The target is DNA-directed RNA polymerase subunit Rpo4.

Target sequence: MTLEDEERYVSLVEVKNILKKVQKARKKERKELIYEQKTALRHAETFAKLSLSKTKNLIKELLENVEPIEEKHAYKIADLLPTHEDDVKTLFAKERVHLGDEDIKKILEIVHKNMS

Starting minibinder: MPRKRSRVRFDVEEDPDGDTLFAVAYLPRGKIRMPASPEALEGALELYAILDVDDPEARRSKRAAFRKLRRLLARRRQ

Modelled complex:
């Protein structure tokens, strides 16, 4: 799809990878990340559980196989990685999107598949 | 060209369809977002950390985005 006004999301693992590159570059100059960057990297290292490739695959499979899900939902799932039905229900509790039981099961199958 | 002065701008957007906040950066050729939930709200600011800019206009937009975020958080604590 060709768009002149492209909209793109960033996953938490992308933030991690970018900050690691910045950290590596600054290390060659014997410098550390600035405080804001250190804090963000620490958070991203703690919570980005999947590689970039698995994150991209997870998002793709969600969008292809779970009809009600939009891109914003797929990125949210990729960063939070819900593993139980209640986690999915909580994540979508205030969303306008309506998920049926089969949608929830499919989301969980896709998440578990990419976490292995 | 005049568009160089607005190459990067920061904002926080509310999801009209839910409880999600988005950290947003407008780029010359596009727009990037990082969705957040109450559980990961501090993570939403991580987008701002990867875009280190020297442009004074971009820095003003970053400060405005932080003020907007504080207002939105205050509303959500009800």
């Amino acid at each position: 799809m060709t768009l002149e006004d492209e909209e793109r999301y960033v996953s938490l693992v992308e933030v991690k990878n970018i900050l690691k590159k910045v950290q590596k570059a600054r290390k060659k100059e014997r410098k550390e990340l600035i405080y804001e960057q250190k804090t963000a990297l620490r958070h991203a290292e703690t919570f980005a559980k999947l590689s970039l490739s698995k994150t991209k695959n997870l998002i793709k499979e969600l969008l292809e196989n779970v009809e009600p899900i939009e891109e914003k939902h797929a990125y949210k799932i990729a960063d939070l990685l819900p593993t139980h039905e209640d986690d999915v229900k909580t994540l979508f509790a205030k969303e306008r999107v309506h998920l049926g039981d089969e949608d929830i099961k499919k989301i969980l199958e896709i998440v578990h598949k990419n976490m292995s | 060209m005049p568009r160089k002065r607005s190459r990067v701008r920061f904002d926080v957007e509310e999801d009209p369809d839910g409880d999600t906040l988005f950290a947003v950066a407008y780029l010359p050729r596009g727009k990037i977002r990082m969705p957040a939930s109450p559980e990961a709200l501090e993570g939403a600011l991580e987008l701002y950390a990867i875009l280190d800019v020297d442009d004074p206009e971009a820095r003003r937009s970053k400060r405005a985005a932080f003020r907007k975020l504080r207002r939105l958080l205050a509303r959500r604590r009800q």

However plausible they look, the structures and binding effects described here are all computed, not measured.

The first variant carries the binder swap p.Asp19Gln and ranks far worse than the starting design. Asp19 sits in a loop and rests against target Lys94, whereas with glutamine the binder cannot be placed with confidence. The swap removes a negative charge and lengthens the side chain, and either might unsettle the loop.

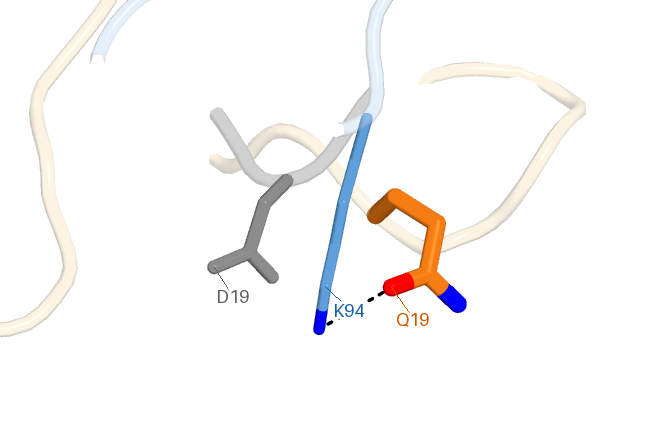
Close-up of p.Asp19Gln with target Lys94, showing the old side chain in gray, the new one in orange and the target in blue. These views use one predicted model apiece and draw its polar contacts as dashes; the text follows the consensus of the predictions, so the two can differ.

Combining p.Arg33Asp with p.Tyr48Arg is computed to be highly unfavorable. Binder Arg33, in the third strand, pairs its backbone with target Arg8 and Val10, lies against Tyr9 and forms a salt bridge with Glu7. Binder Tyr48, in the first helix, has no persistent partner. No reliable binding mode emerges for the variant. An aspartate facing Glu7 could turn attraction into repulsion, although the effects of the two swaps cannot be separated.

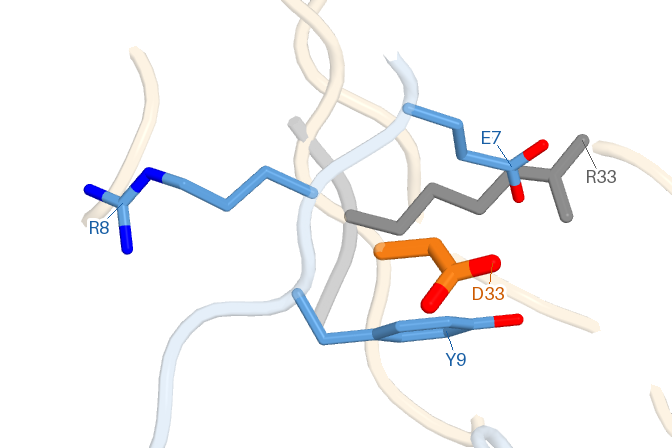
The p.Arg33Asp swap, with the variant laid onto the earlier design's pose, beside target Glu7, Arg8 and Tyr9.

A variant with p.Phe22Tyr and p.Gly43Leu underperforms the starting design in silico. Binder Phe22, in the second strand, leans on target Tyr9 and Lys72, while Gly43, in the binder's first helix, makes no consistent contact. The variant's placement is uncertain, so the structure cannot tell us whether the added hydroxyl or the bulky leucine is responsible.

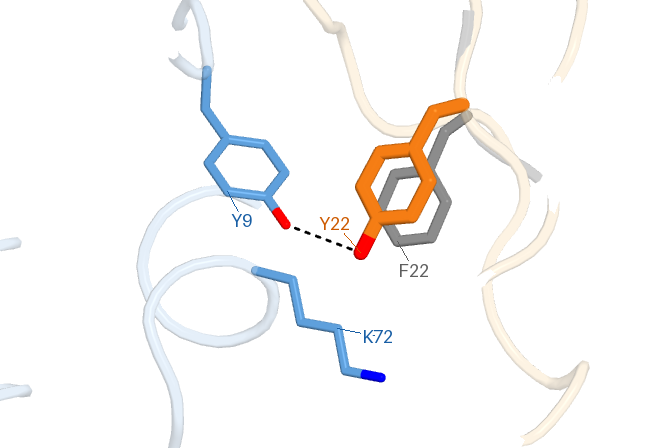
The p.Phe22Tyr swap with target Tyr9 and Lys72.

On its own, p.Glu46Ala is expected to enhance affinity greatly. Glu46, in the binder's first helix, only grazes target Ala40, but alanine settles against it. A methyl group probably suits this helical surface better than a long, charged side chain that is costly to strip of water. Elsewhere, binder Asp17 gains a backbone hydrogen bond to target Arg96, and binder Thr20 and Met34 pick up target Lys72 and Ser11, respectively. Binder Asp15 escapes the like charge of target Glu95, while contacts from binder Asp19 to target Lys94 and binder Thr20 to target Lys76 lapse. This becomes the best design so far.

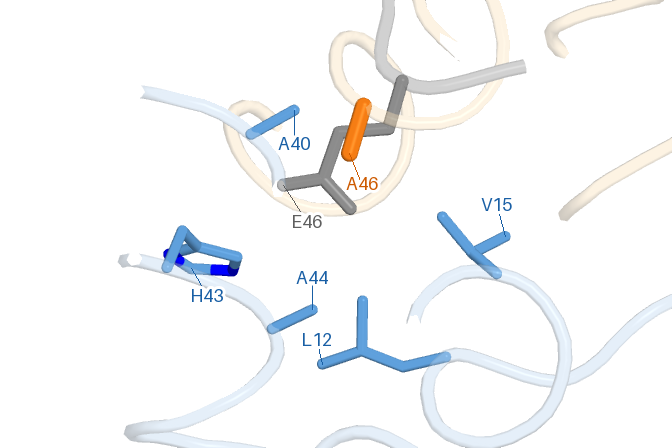
The p.Glu46Ala swap among target Leu12, Val15, Ala40, His43 and Ala44.

Adding p.Lys31Leu to that design makes it rank worse. Lys31, in the binder's third strand, lies along target Glu7 and makes backbone hydrogen bonds with Glu6 and Arg8. Leucine keeps the Glu7 contact and the bond to Arg8 but loses the one to Glu6. A positive side chain may help hold this end of the strand against the acidic stretch of the target, and lysine stays.

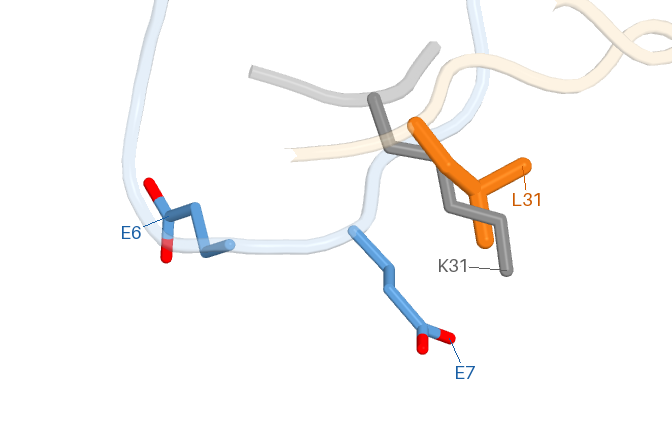
Close-up of p.Lys31Leu with target Glu6 and Glu7.

Together, p.Arg33Ile and p.Tyr48Met are predicted to destabilize the complex substantially. Binder Ile33 preserves the backbone pairing with target Arg8 and Val10, still meets Tyr9 and also touches Glu7. Binder Met48 gives up the tyrosine's faint contact with target Glu36. The contacts with target Arg96, Lys72 and Ser11 that arrived with Ala46 are lost or rearranged. Intact strand pairing is evidently not enough, and losing the positive charge near Glu7 may matter, though neither swap is tested alone.

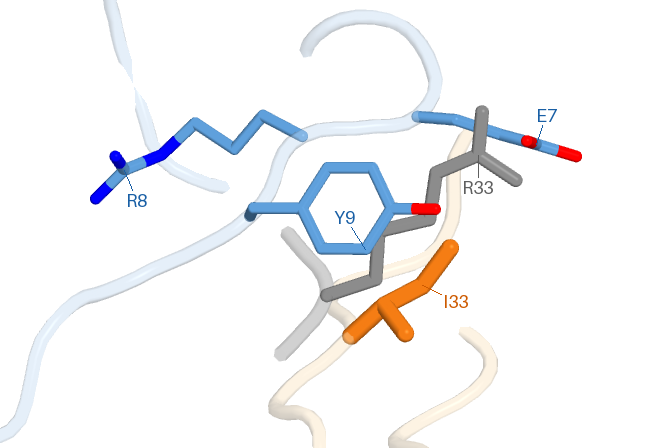
The p.Arg33Ile swap alongside target Glu7, Arg8 and Tyr9.

With p.Ile50Phe, the binder ranks far worse than the best design so far. Ile50 projects from the first helix onto target Val15 and Ile18, part of a hydrophobic helical face. Phenylalanine retains only Ile18. Both side chains are nonpolar, so the likely problem is shape, with a flat, rigid ring fitting less well than a compact branched chain.

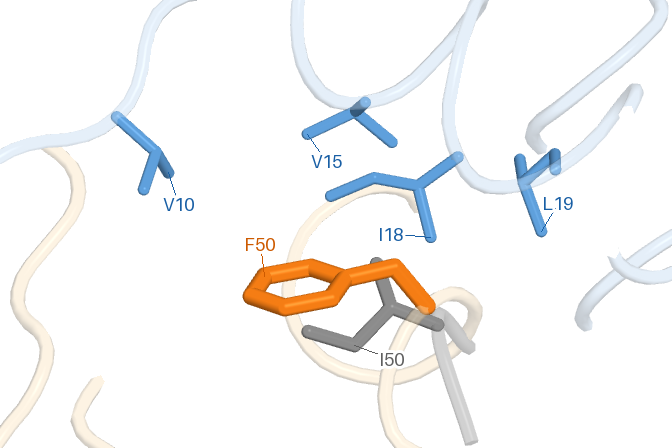
The p.Ile50Phe swap with target Val10, Val15, Ile18 and Leu19.

The pair p.Asp19Ser and p.Ala40Ser, both in binder loops, outperforms the best design so far in silico. Where Asp19 only brushes target Arg96, Ser19 sits against it, and binder Asp17 gains packing and a salt bridge with the same arginine. Binder residue 40 contacts target Leu80 as either alanine or serine. The visible changes suggest that a small residue at 19 lets its loop settle around Arg96, but either swap could contribute. Both serines are carried forward.

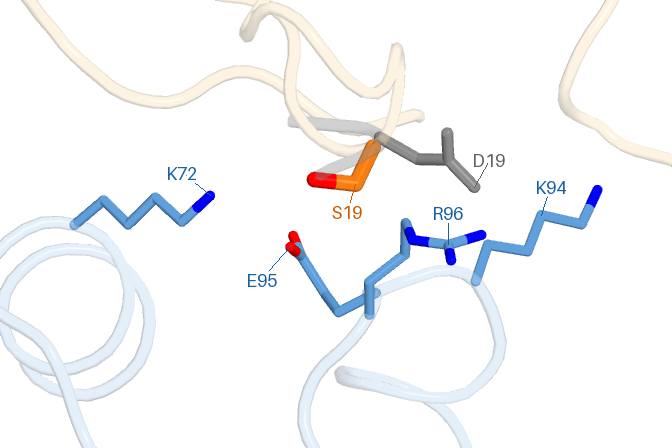
Close-up of p.Asp19Ser with target Lys72, Lys94, Glu95 and Arg96.

On this new background, p.Ile50Gln is expected to reduce affinity sharply. Glutamine reaches the same target residues that isoleucine now does, Val15, Ile18 and Leu19, but presumably buries a polar amide where it finds no hydrogen-bonding partner. Binder Ala49 also loses its contact with target Gln37, and binder Lys62 its salt bridge with target Glu36.

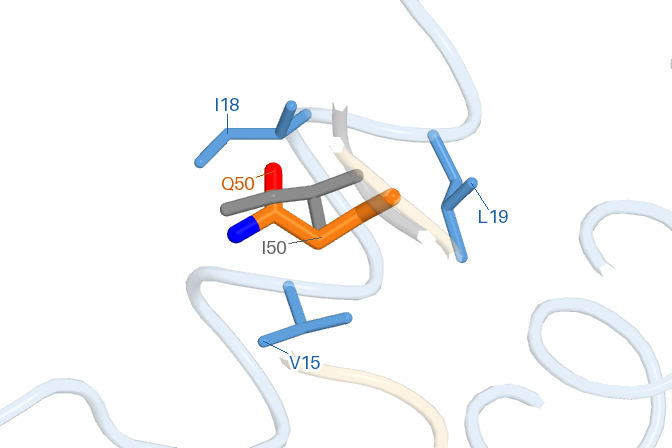
The p.Ile50Gln swap facing target Val15, Ile18 and Leu19.

Pairing p.Gly43Ala with p.Ile50Phe is computed to be strongly unfavorable. In the best design so far, the backbone of binder Gly43 hydrogen-bonds to target His43, and alanine trades that bond for glancing contacts with target Leu12 and His43. Binder Phe50 again holds only Ile18 of the target's hydrophobic patch. Since the phenylalanine alone was already costly, the alanine's share is unclear.

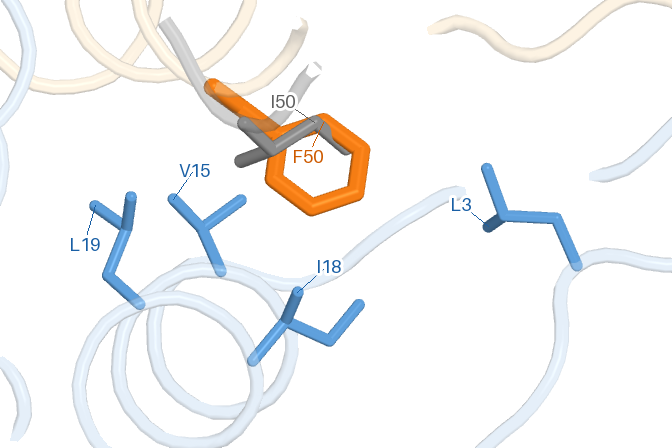
The p.Ile50Phe swap with target Leu3, Val15, Ile18 and Leu19.

When p.Gly43Val accompanies p.Ile50Phe, the variant also ranks far worse. There is no trustworthy model of this complex, so the fate of the bond to target His43 and of the packing on Val15, Ile18 and Leu19 is unknown. A branched valine could crowd the spot where the binder's helix approaches the target, adding to the ring's poor fit.

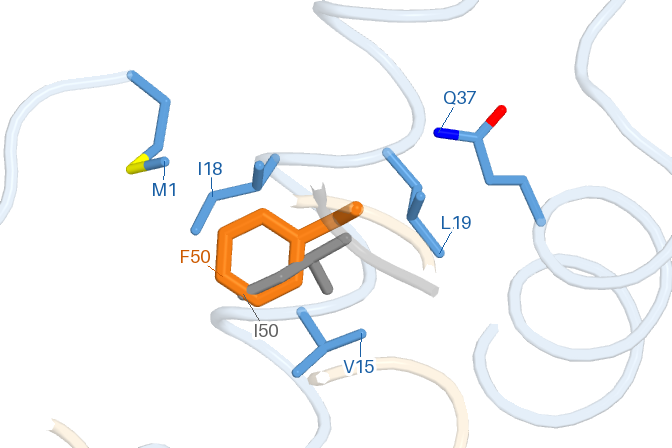
The p.Ile50Phe swap with target Met1, Val15, Ile18, Leu19 and Gln37.

Introducing p.Ser6Ala and p.Leu47Arg is predicted to destabilize the complex severely. Binder Ser6 lies in a loop without lasting target contact, and Leu47, in the first helix, lightly touches target Val10 and Val15. The variant finds no well-defined position on the target. A charge pushed toward those valines seems the likelier cause, although the loop swap cannot be excluded.

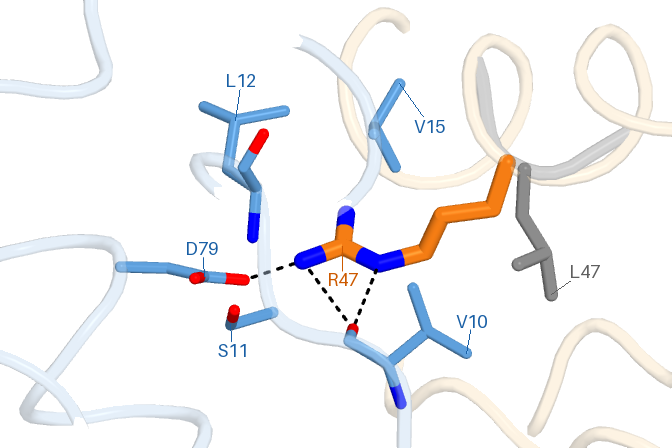
Close-up of p.Leu47Arg with target Val10, Ser11, Leu12, Val15 and Asp79.

The variant bearing p.Leu27Phe and p.Asp52Lys ranks about level with the best design so far. In the binder's second strand, Leu27 skims target Leu3, whereas Phe27 lies against Glu4. Binder Asp52, in a loop, has a salt bridge with target Arg26 and a hydrogen bond to Gln37, which lysine exchanges for packing on target Ile34. Gains may offset losses, or these polar contacts may be worth little. Neither swap is kept.

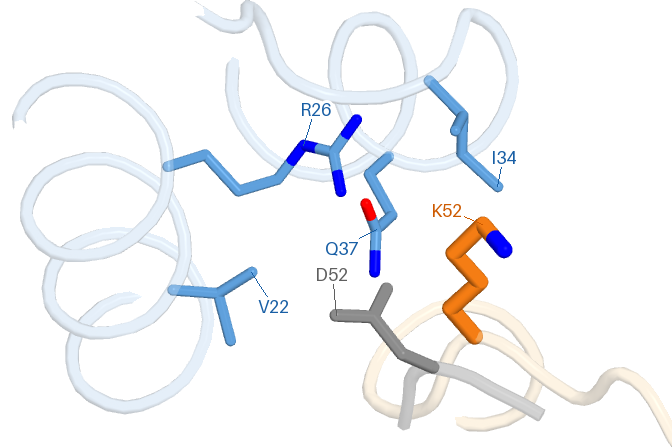
The p.Asp52Lys swap among target Val22, Arg26, Ile34 and Gln37.

The single swap p.Glu42Leu underperforms in silico. This position in the binder's first helix rests on target His43 with either side chain. Elsewhere, binder Ser19 gains contact with target Glu95, and binder Ile50 loses target Leu19. Glutamate may be the better electrostatic neighbor for a histidine, but the contacts offer no clear explanation.

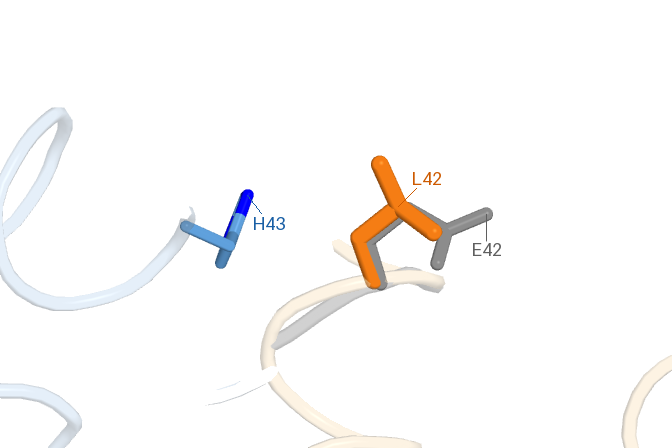
Close-up of p.Glu42Leu beside target His43.

Combining p.Phe22Tyr with p.Phe66Arg is predicted to stabilize the complex. Binder Tyr22 keeps the phenylalanine's contacts with target Tyr9 and Lys72. In the binder's second helix, Phe66 has no regular partner, while Arg66 lies against target Glu36 and forms a salt bridge with it, joining binder Lys62. That charge pair is an attractive explanation, though it is not isolated. Binder Ile50 loses target Leu19 here too, so that contact appears dispensable. The result also hints that Leu43 was the liability in the earlier Tyr22 variant. Both swaps enter the best design so far.

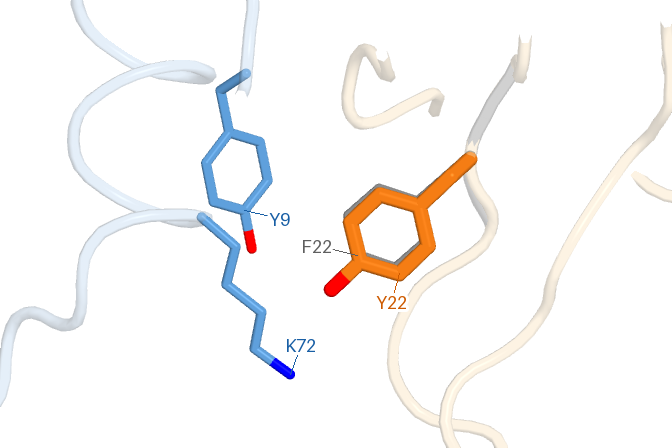
Close-up of p.Phe22Tyr beside target Tyr9 and Lys72.

A variant with p.Ala46Val and p.Gln78Ala is expected to reduce affinity. Binder Ala46 contacts only target Ala40, while valine also reaches Leu12, Val15 and His43. At the binder's C terminus, alanine forfeits the contact of Gln78 with target Lys94, and binder Arg66 no longer packs against target Glu36. Valine's extra contacts may reflect crowding rather than a better fit, but the terminal swap could also account for the drop.

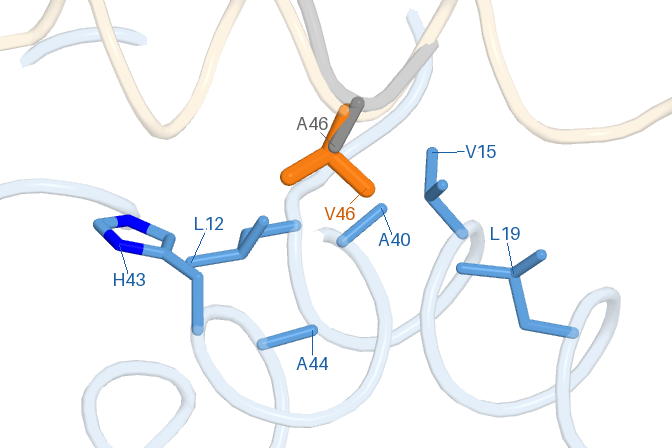
The p.Ala46Val swap among target Leu12, Val15, Leu19, Ala40, His43 and Ala44.

The best design overall carries p.Asp19Ser, p.Phe22Tyr, p.Ala40Ser, p.Glu46Ala and p.Phe66Arg. It ranks far better than the start, and its interface is predicted with confidence.

Final sequence: MPRKRSRVRFDVEEDPDGSTLYAVAYLPRGKIRMPASPESLEGALALYAILDVDDPEARRSKRAARRKLRRLLARRRQ

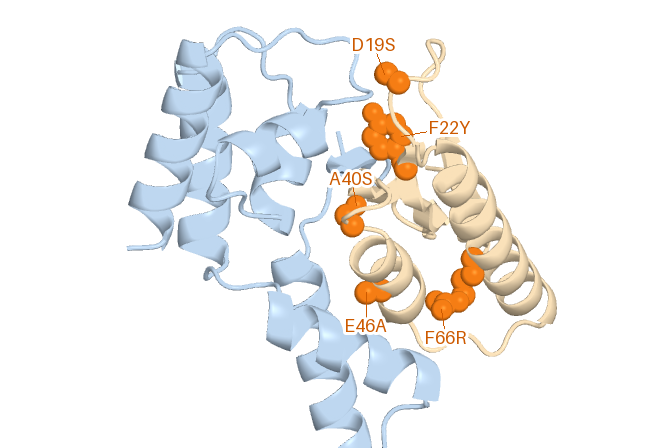
The whole final complex, with the target in pale blue, the binder in pale orange and the side chains that differ from the start as orange spheres.

For this target, the predictions favor a binder that pairs its strand residues 31 to 33 with the backbone of target Glu6, Arg8 and Val10, preferably with positive side chains at 31 and 33 near target Glu7. An aromatic ring at binder position 22 covers target Tyr9 and Lys72. Along the binder's first helix, the clearest preferences are a small alanine at 46, against target Ala40, and a branched aliphatic isoleucine at 50, against target Val15 and Ile18. Glutamate is preferred to leucine at 42, and glycine at 43 and leucine at 47 look worth keeping, although the evidence for those two comes only from paired swaps.

Around the edge, the predictions favor a short polar residue at binder position 19 and an aspartate at 17, both beside target Arg96, and basic residues at 62 and 66 facing target Glu36. They disfavor glutamine at 19, leucine at 31, glutamate at 46, and an aromatic ring or polar amide at 50. Less certainly, they argue against losing the arginine at 33, adding bulk at 43 or 46, and placing a charge at 47.